The binder, a nanobody, covered a mostly helical surface on the BEN domain of human BEN domain-containing protein 7, where leucines and phenylalanines lay alongside polar and charged residues. All structures and outcomes described here were predicted by computer, and none was checked in the laboratory.

Target sequence: GFDVFMPKSQLDSILSNYTRSGSLLFRKLVCAFFDDKTLANSLPNGKRKRGLNDNRKGLDQNIVGAIKVFTEKYCTANHVDKLPGPRDWVQILQDQIKLARRRLKR

Starting nanobody, numbered sequentially rather than by an antibody scheme: EVQLVESGGGLVQPGRSLTLSCAASGFTVSSSLVGWYRQAPGKQRELVAAIYGGVATYADSVKGRFTISRDNAKNSIYLQMNSLRPEDTALYYCAAFMAGESNSYWGQGTQVTVSS

Structure prediction before any mutation:
């Protein structure tokens, strides 16, 4: 199945720990594709807030979009019925950014 | 060094077919999220098709007409485009997203023009 098409150790680890939640799968993929430095220095929607003196880059929306679509397709194919709603996708990204900032602060 | 080199674009009439190819080097396509994006003049770049972990996804506008595939032995990805329409006219890019990488990687693009 999936082991032929990606690094066996990483995708196998994510999928062999079978997730019963699309939100958890998406969170694991965000951390797989974005390192802590990138997460900590990013905005989840790729846009700078008005009035901020902020040179941080947004997360690459092509990557975010691709893993979101993968999550939806994988969950449908494997009968995972707890998919993130529209607001949840952004909240998950915000949470992972906050967690990455905490990890780097230590 | 990561490189993606697209080929196979051209001028074709509506209703005809084309196959795009993307030769990858510097990484393994089987271990990456890889796909095809397109950008028409004056529009934003949009996802056409992607494949990751054996799961293929498609934009609604191309479902049933386009097929993405991977040849792991040649480290290449392909886009079979059938029943082409003038709306499919765009610069088509091969893209790769690797685990642990924070940036996307892109080829230079191959032009597809669908016109009488």
């Amino acid at each position: 199945g999936f082991d032929v098409f990606m690094p066996k150790s990483q995708l196998d680890s994510i999928l062999s720990n079978y997730t019963r939640s699309g939100s958890l799968l998406f969170r694991k993929l965000v951390c797989a594709f974005f390192d802590d430095k990138t997460l900590a220095n990013s905005l989840p929607n790729g846009k700078r807030k008005r009035g901020l003196n902020d040179n941080r880059k947004g997360l690459d929306q092509n990557i975010v979009g691709a893993i979101k679509v993968f999550t939806e397709k994988y969950c449908t194919a494997n009968h995972v019925d707890k998919l993130p709603g529209p607001r949840d996708w952004v909240q998950i990204l915000q949470d992972q950014i906050k967690l990455a900032r905490r990890r780097l602060k230590r | 060094e990561v490189q993606l080199v697209e080929s196979g674009g051209g001028l074709v009439q509506p209703g005809r077919s084309l196959t795009l190819s993307c030769a990858a080097s510097g990484f393994t396509v089987s271990s990456s999220l890889v796909g095809w994006y397109r950008q028409a003049p004056g529009k934003q770049r949009e996802l056409v098709a992607a494949i990751y972990g054996g799961v293929a996804t498609y934009a609604d506008s191309v479902k049933g007409r386009f097929t993405i595939s991977r040849d792991n032995a040649k480290n290449s990805i392909y886009l079979q485009m059938n029943s082409l329409r003038p709306e499919d006219t765009a610069l088509y890019y091969c893209a790769a997203f690797m685990a642990g990488e924070s940036n996307s990687y892109w080829g230079q693009g191959t032009q597809v023009t669908v016109s009488s």

The first variant, A99F in the binder's CDR3 loop, came out far behind the starting design in the prediction. Ala99 had only grazed the target's Gln10, Ala32 and Phe33, and with phenylalanine the binder could not be placed reliably. The ring may have needed more room than the site offered.

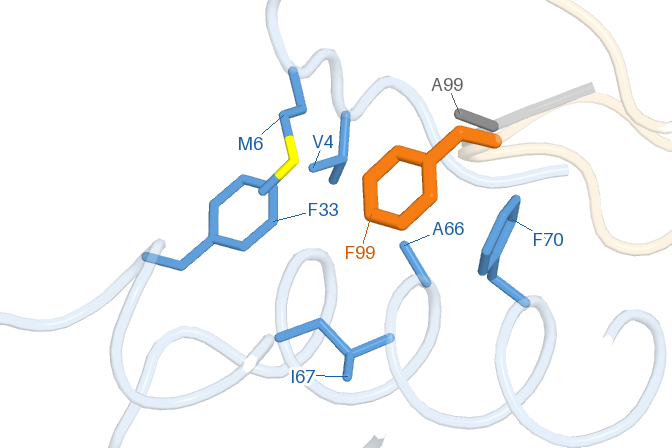
A99F, with the old binder overlaid on the new placement, near target Met6, Phe33 and Phe70 (old side chain gray, new orange, target residues blue). In every panel, a dashed line is a polar contact in that particular model; only those that persist from model to model count as bonds in the text.

Pairing L33W in CDR1 with Y52W in CDR2 left predicted binding essentially unchanged. Trp33 kept the target's Ala66 but lost its Phe33, while Trp52 added target Leu11 to the tyrosine's contacts. CDR3 lost some contacts and the binder gained others near the target's N-terminus, perhaps an even trade. The starting design remained the current lead.

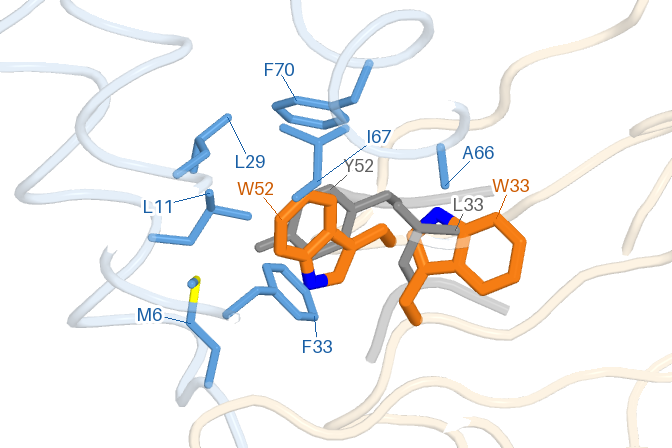
L33W and Y52W among target Leu11, Phe33, Ala66 and Phe70.

With L33M and N103R, predicted affinity increased, and this variant became the current lead. Met33 retained the leucine's contacts with target Phe33 and Ala66 and also reached Phe70. Arg103, like the asparagine, merely skimmed target Asp60 and Ile63. A flexible methionine fitting between aromatic rings was a plausible cause, though the edits were not separated.

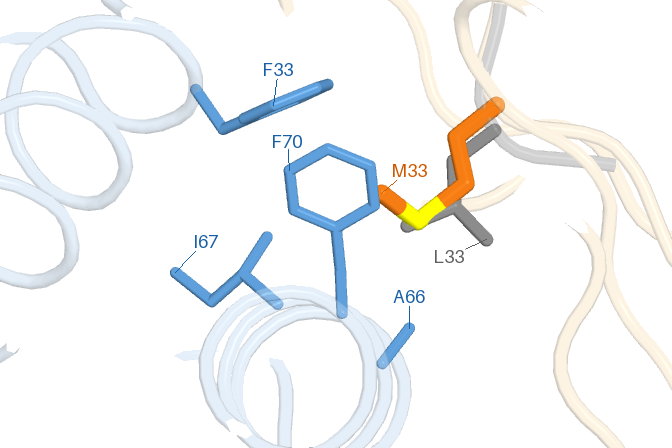
L33M beside target Phe33, Ala66, Ile67 and Phe70.

The variant carrying S30T and V55T was expected to be a much weaker binder. Ser30 had brushed target Lys8, and Val55 had rested against target Phe70. No dependable arrangement of the new complex emerged, so contacts could not explain the size of the drop.

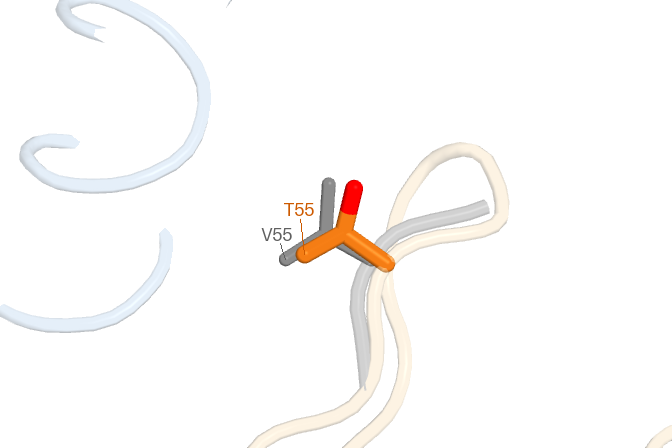
V55T, with the old binder overlaid on the new placement and no target residue near enough to draw.

Y52L and G53S, both in CDR2, improved predicted binding and were carried forward. Leu52 kept the tyrosine's contacts with target Leu11 and Phe70 and exchanged Phe33 for Leu15. Where glycine had hardly met the target, Ser53 hydrogen-bonded to the Leu11 and Asp12 backbone and the Asp12 side chain, and lay against Leu15. Together the edits appeared to fit the loop better to this helix.

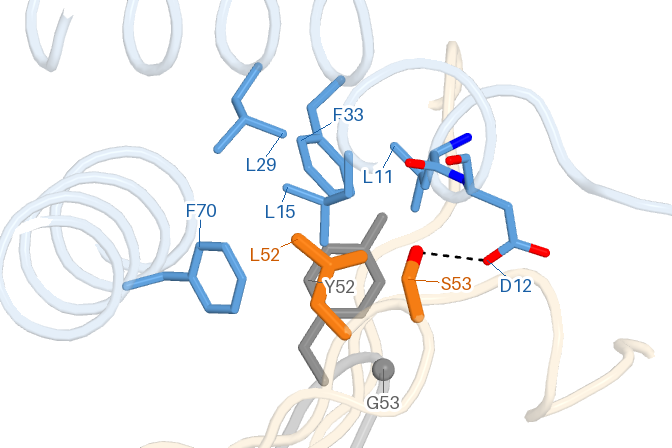
Y52L and G53S with target Leu11, Asp12, Leu15, Phe33 and Phe70.

Predicted affinity decreased sharply with S102Y and S104L. Ser102 had hydrogen-bonded to target Phe33, Asp35 and Thr38, and Ser104 to target Asp60. The variant's position on the target was uncertain, possibly because bulky side chains could not fit this polar patch.

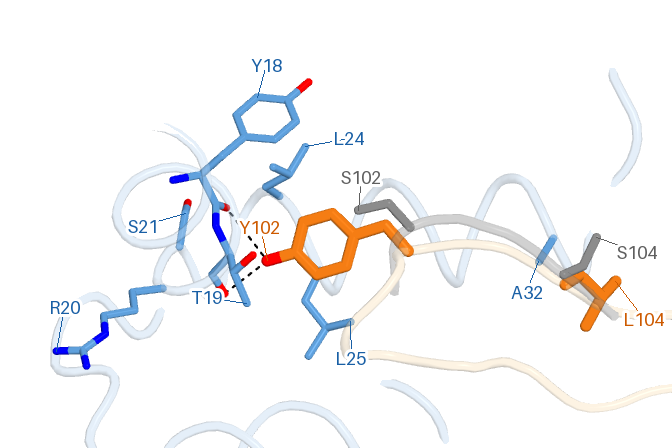
S102Y and S104L, with the old binder overlaid on the new placement, near target Tyr18, Arg20 and Leu24.

S53V with A99Y came out far behind the current lead in the prediction. Val53 touched target Leu11 but lost the serine's hydrogen bonds. Tyr99 pressed against target Phe5, Met6, Leu11 and Phe33, where alanine had made only light contact. Either edit could have been responsible, although the earlier A99F result cast suspicion on the ring.

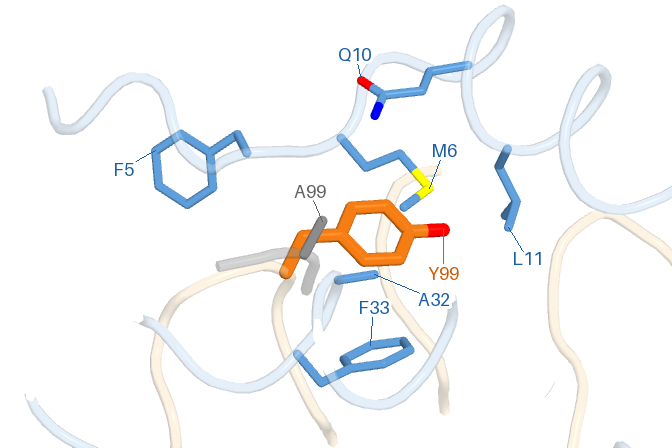
A99Y among target Phe5, Met6, Leu11 and Phe33.

In CDR1, T28S and S31D reduced predicted binding. Position 28 made no lasting contact in either form, and Asp31 grazed target Ser9 and Leu11 just as serine had. The effect may have been indirect, since binder Ser53 lost some contacts and binder Lys63 came near the similarly charged target Lys73.

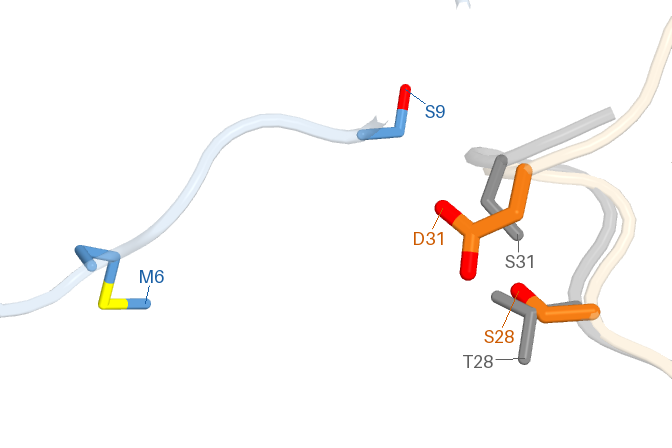
T28S and S31D with target Met6 and Ser9.

V55T, now on its own, was expected to give a weaker binder. Val55 had lain against target Phe70 and Tyr74, whereas threonine kept only Phe70. The two side chains have similar shapes, so replacing a methyl group with a hydroxyl probably suited this aromatic patch poorly.

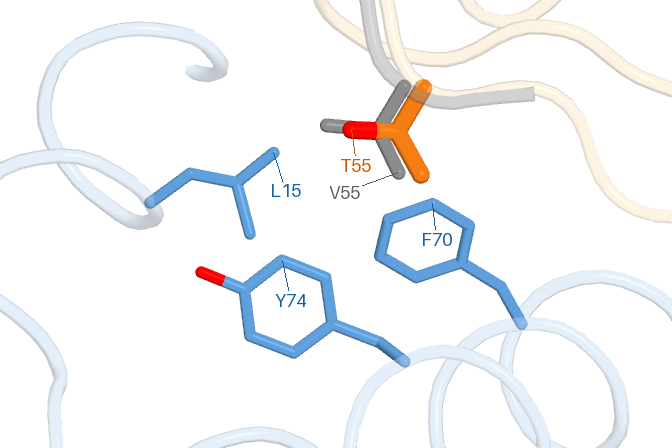
V55T beside target Leu15, Phe70 and Tyr74.

When S30N was combined with T57M, predicted affinity decreased. Asn30 settled against target Lys8, and Met57 added target Val69 to the threonine's Phe70 and Lys73. However, binder Leu52 and Ser53 lost contacts with target Leu11, Asp12 and Leu15, which may have outweighed the additions.

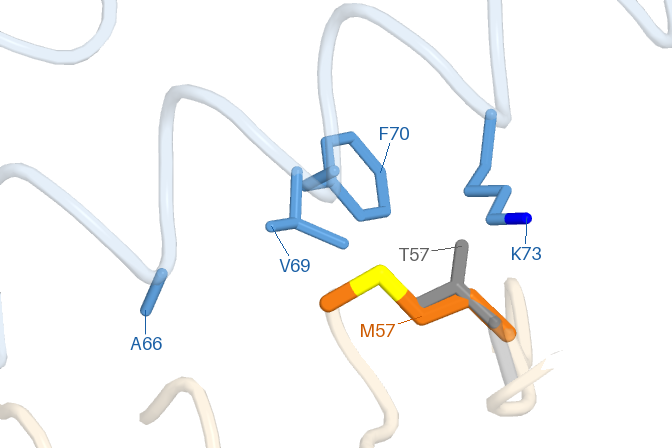
T57M with target Ala66, Val69, Phe70 and Lys73.

T28N made no appreciable difference to predicted binding and was not kept. Neither threonine nor asparagine engaged the target steadily, consistent with a position outside the interface.

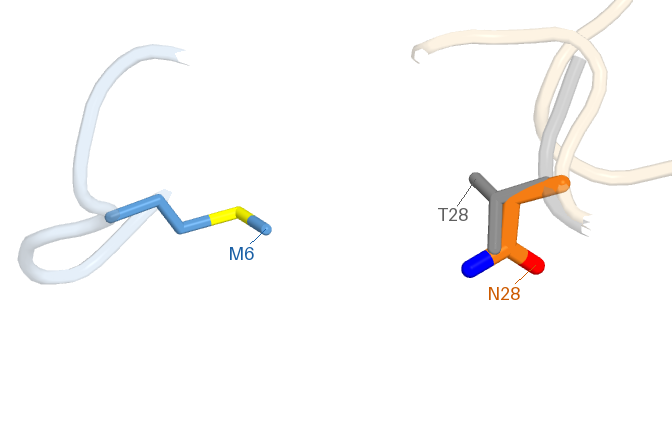
T28N, shown with target Met6.

M98I plus R103E came out about level with the current lead in the prediction, so the pair was set aside. Ile98, like methionine, only brushed target Phe33. Glu103 formed a salt bridge with target Lys57, where arginine had made little contact, while binder Ser53 slipped off target Leu15. An exposed salt bridge often yields little, because both charges must give up some contact with water.

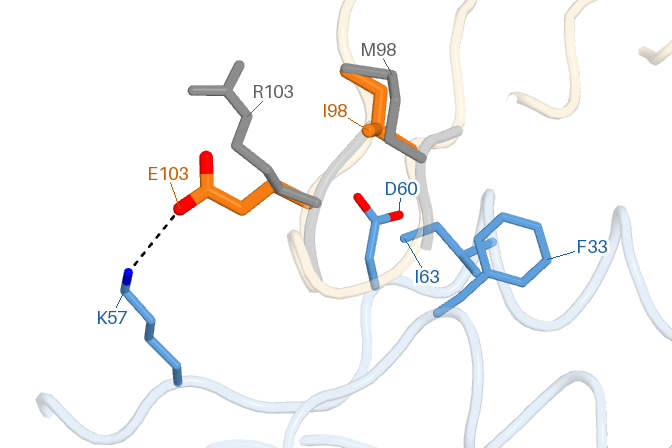
M98I and R103E with target Phe33, Lys57, Asp60 and Ile63.

M98I alone came out ahead in the prediction and became the current lead. Residue 98 still only skimmed target Phe33, so its own contacts did not explain the gain. Binder Tyr58 gained a backbone hydrogen bond to target Lys73, perhaps reflecting a subtle reseating. By comparison, R103E seemed to have cancelled this benefit in the preceding variant.

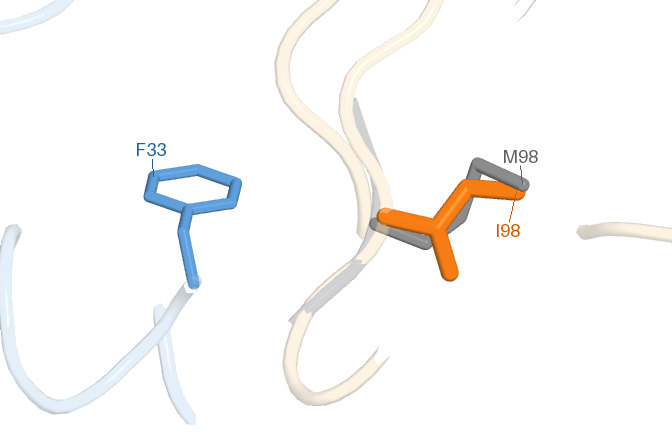
M98I beside target Phe33.

With S53G and S102G, predicted binding stayed about the same, and neither edit was adopted. Gly53 lost the hydrogen bonds to target Leu11 and Asp12, and Gly102 kept only the backbone bond to target Phe33. The serine side chains thus seemed less important than their contacts implied, and Y52L may have supplied much of the earlier CDR2 gain.

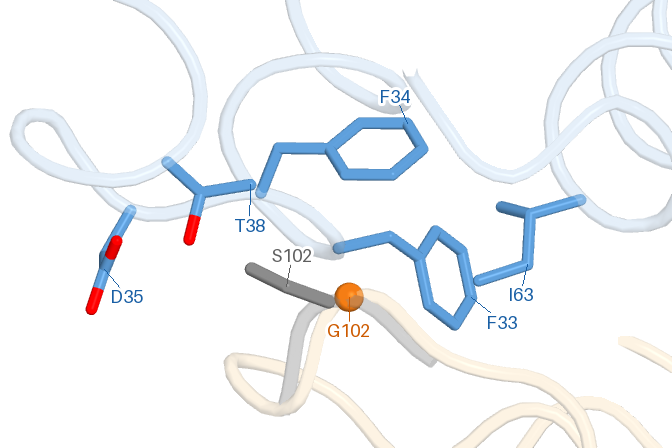
S102G with target Phe33, Phe34, Asp35 and Thr38.

The best design overall carried L33M, Y52L, G53S, M98I and N103R. It was expected to be a much stronger binder than the start, with moderate confidence in its modelled interface.

Final sequence: EVQLVESGGGLVQPGRSLTLSCAASGFTVSSSMVGWYRQAPGKQRELVAAILSGVATYADSVKGRFTISRDNAKNSIYLQMNSLRPEDTALYYCAAFIAGESRSYWGQGTQVTVSS

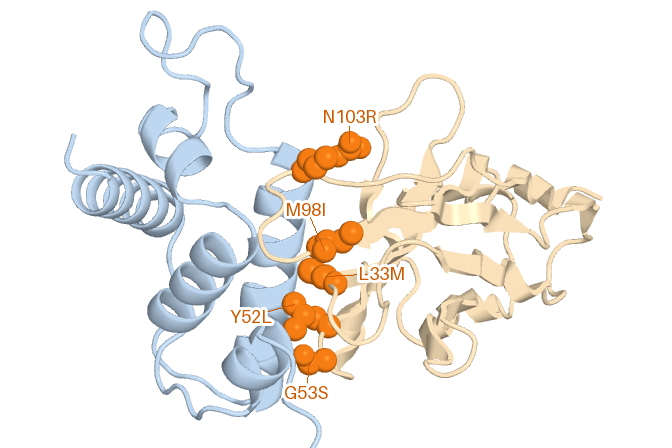
The final complex, with the target pale blue, the binder pale orange and side chains that differ from the start as orange spheres.

Overall, the predictions favored medium-sized nonpolar side chains on the target's hydrophobic surface. Binder Met33, Leu52 and Val55 gathered around target Phe70, while the unedited binder Phe97 covered target Phe33, Ile63 and Ala66. Isoleucine was preferred at binder position 98, for unclear reasons. At the polar margins, small binder residues at 53, 102 and 104 met target Asp12, Thr38 and Asp60 respectively, with glycine tolerated in place of serine at the first two. The predictions disfavored an aromatic ring at binder position 99, a polar threonine at 55, and bulky side chains placed together at 102 and 104.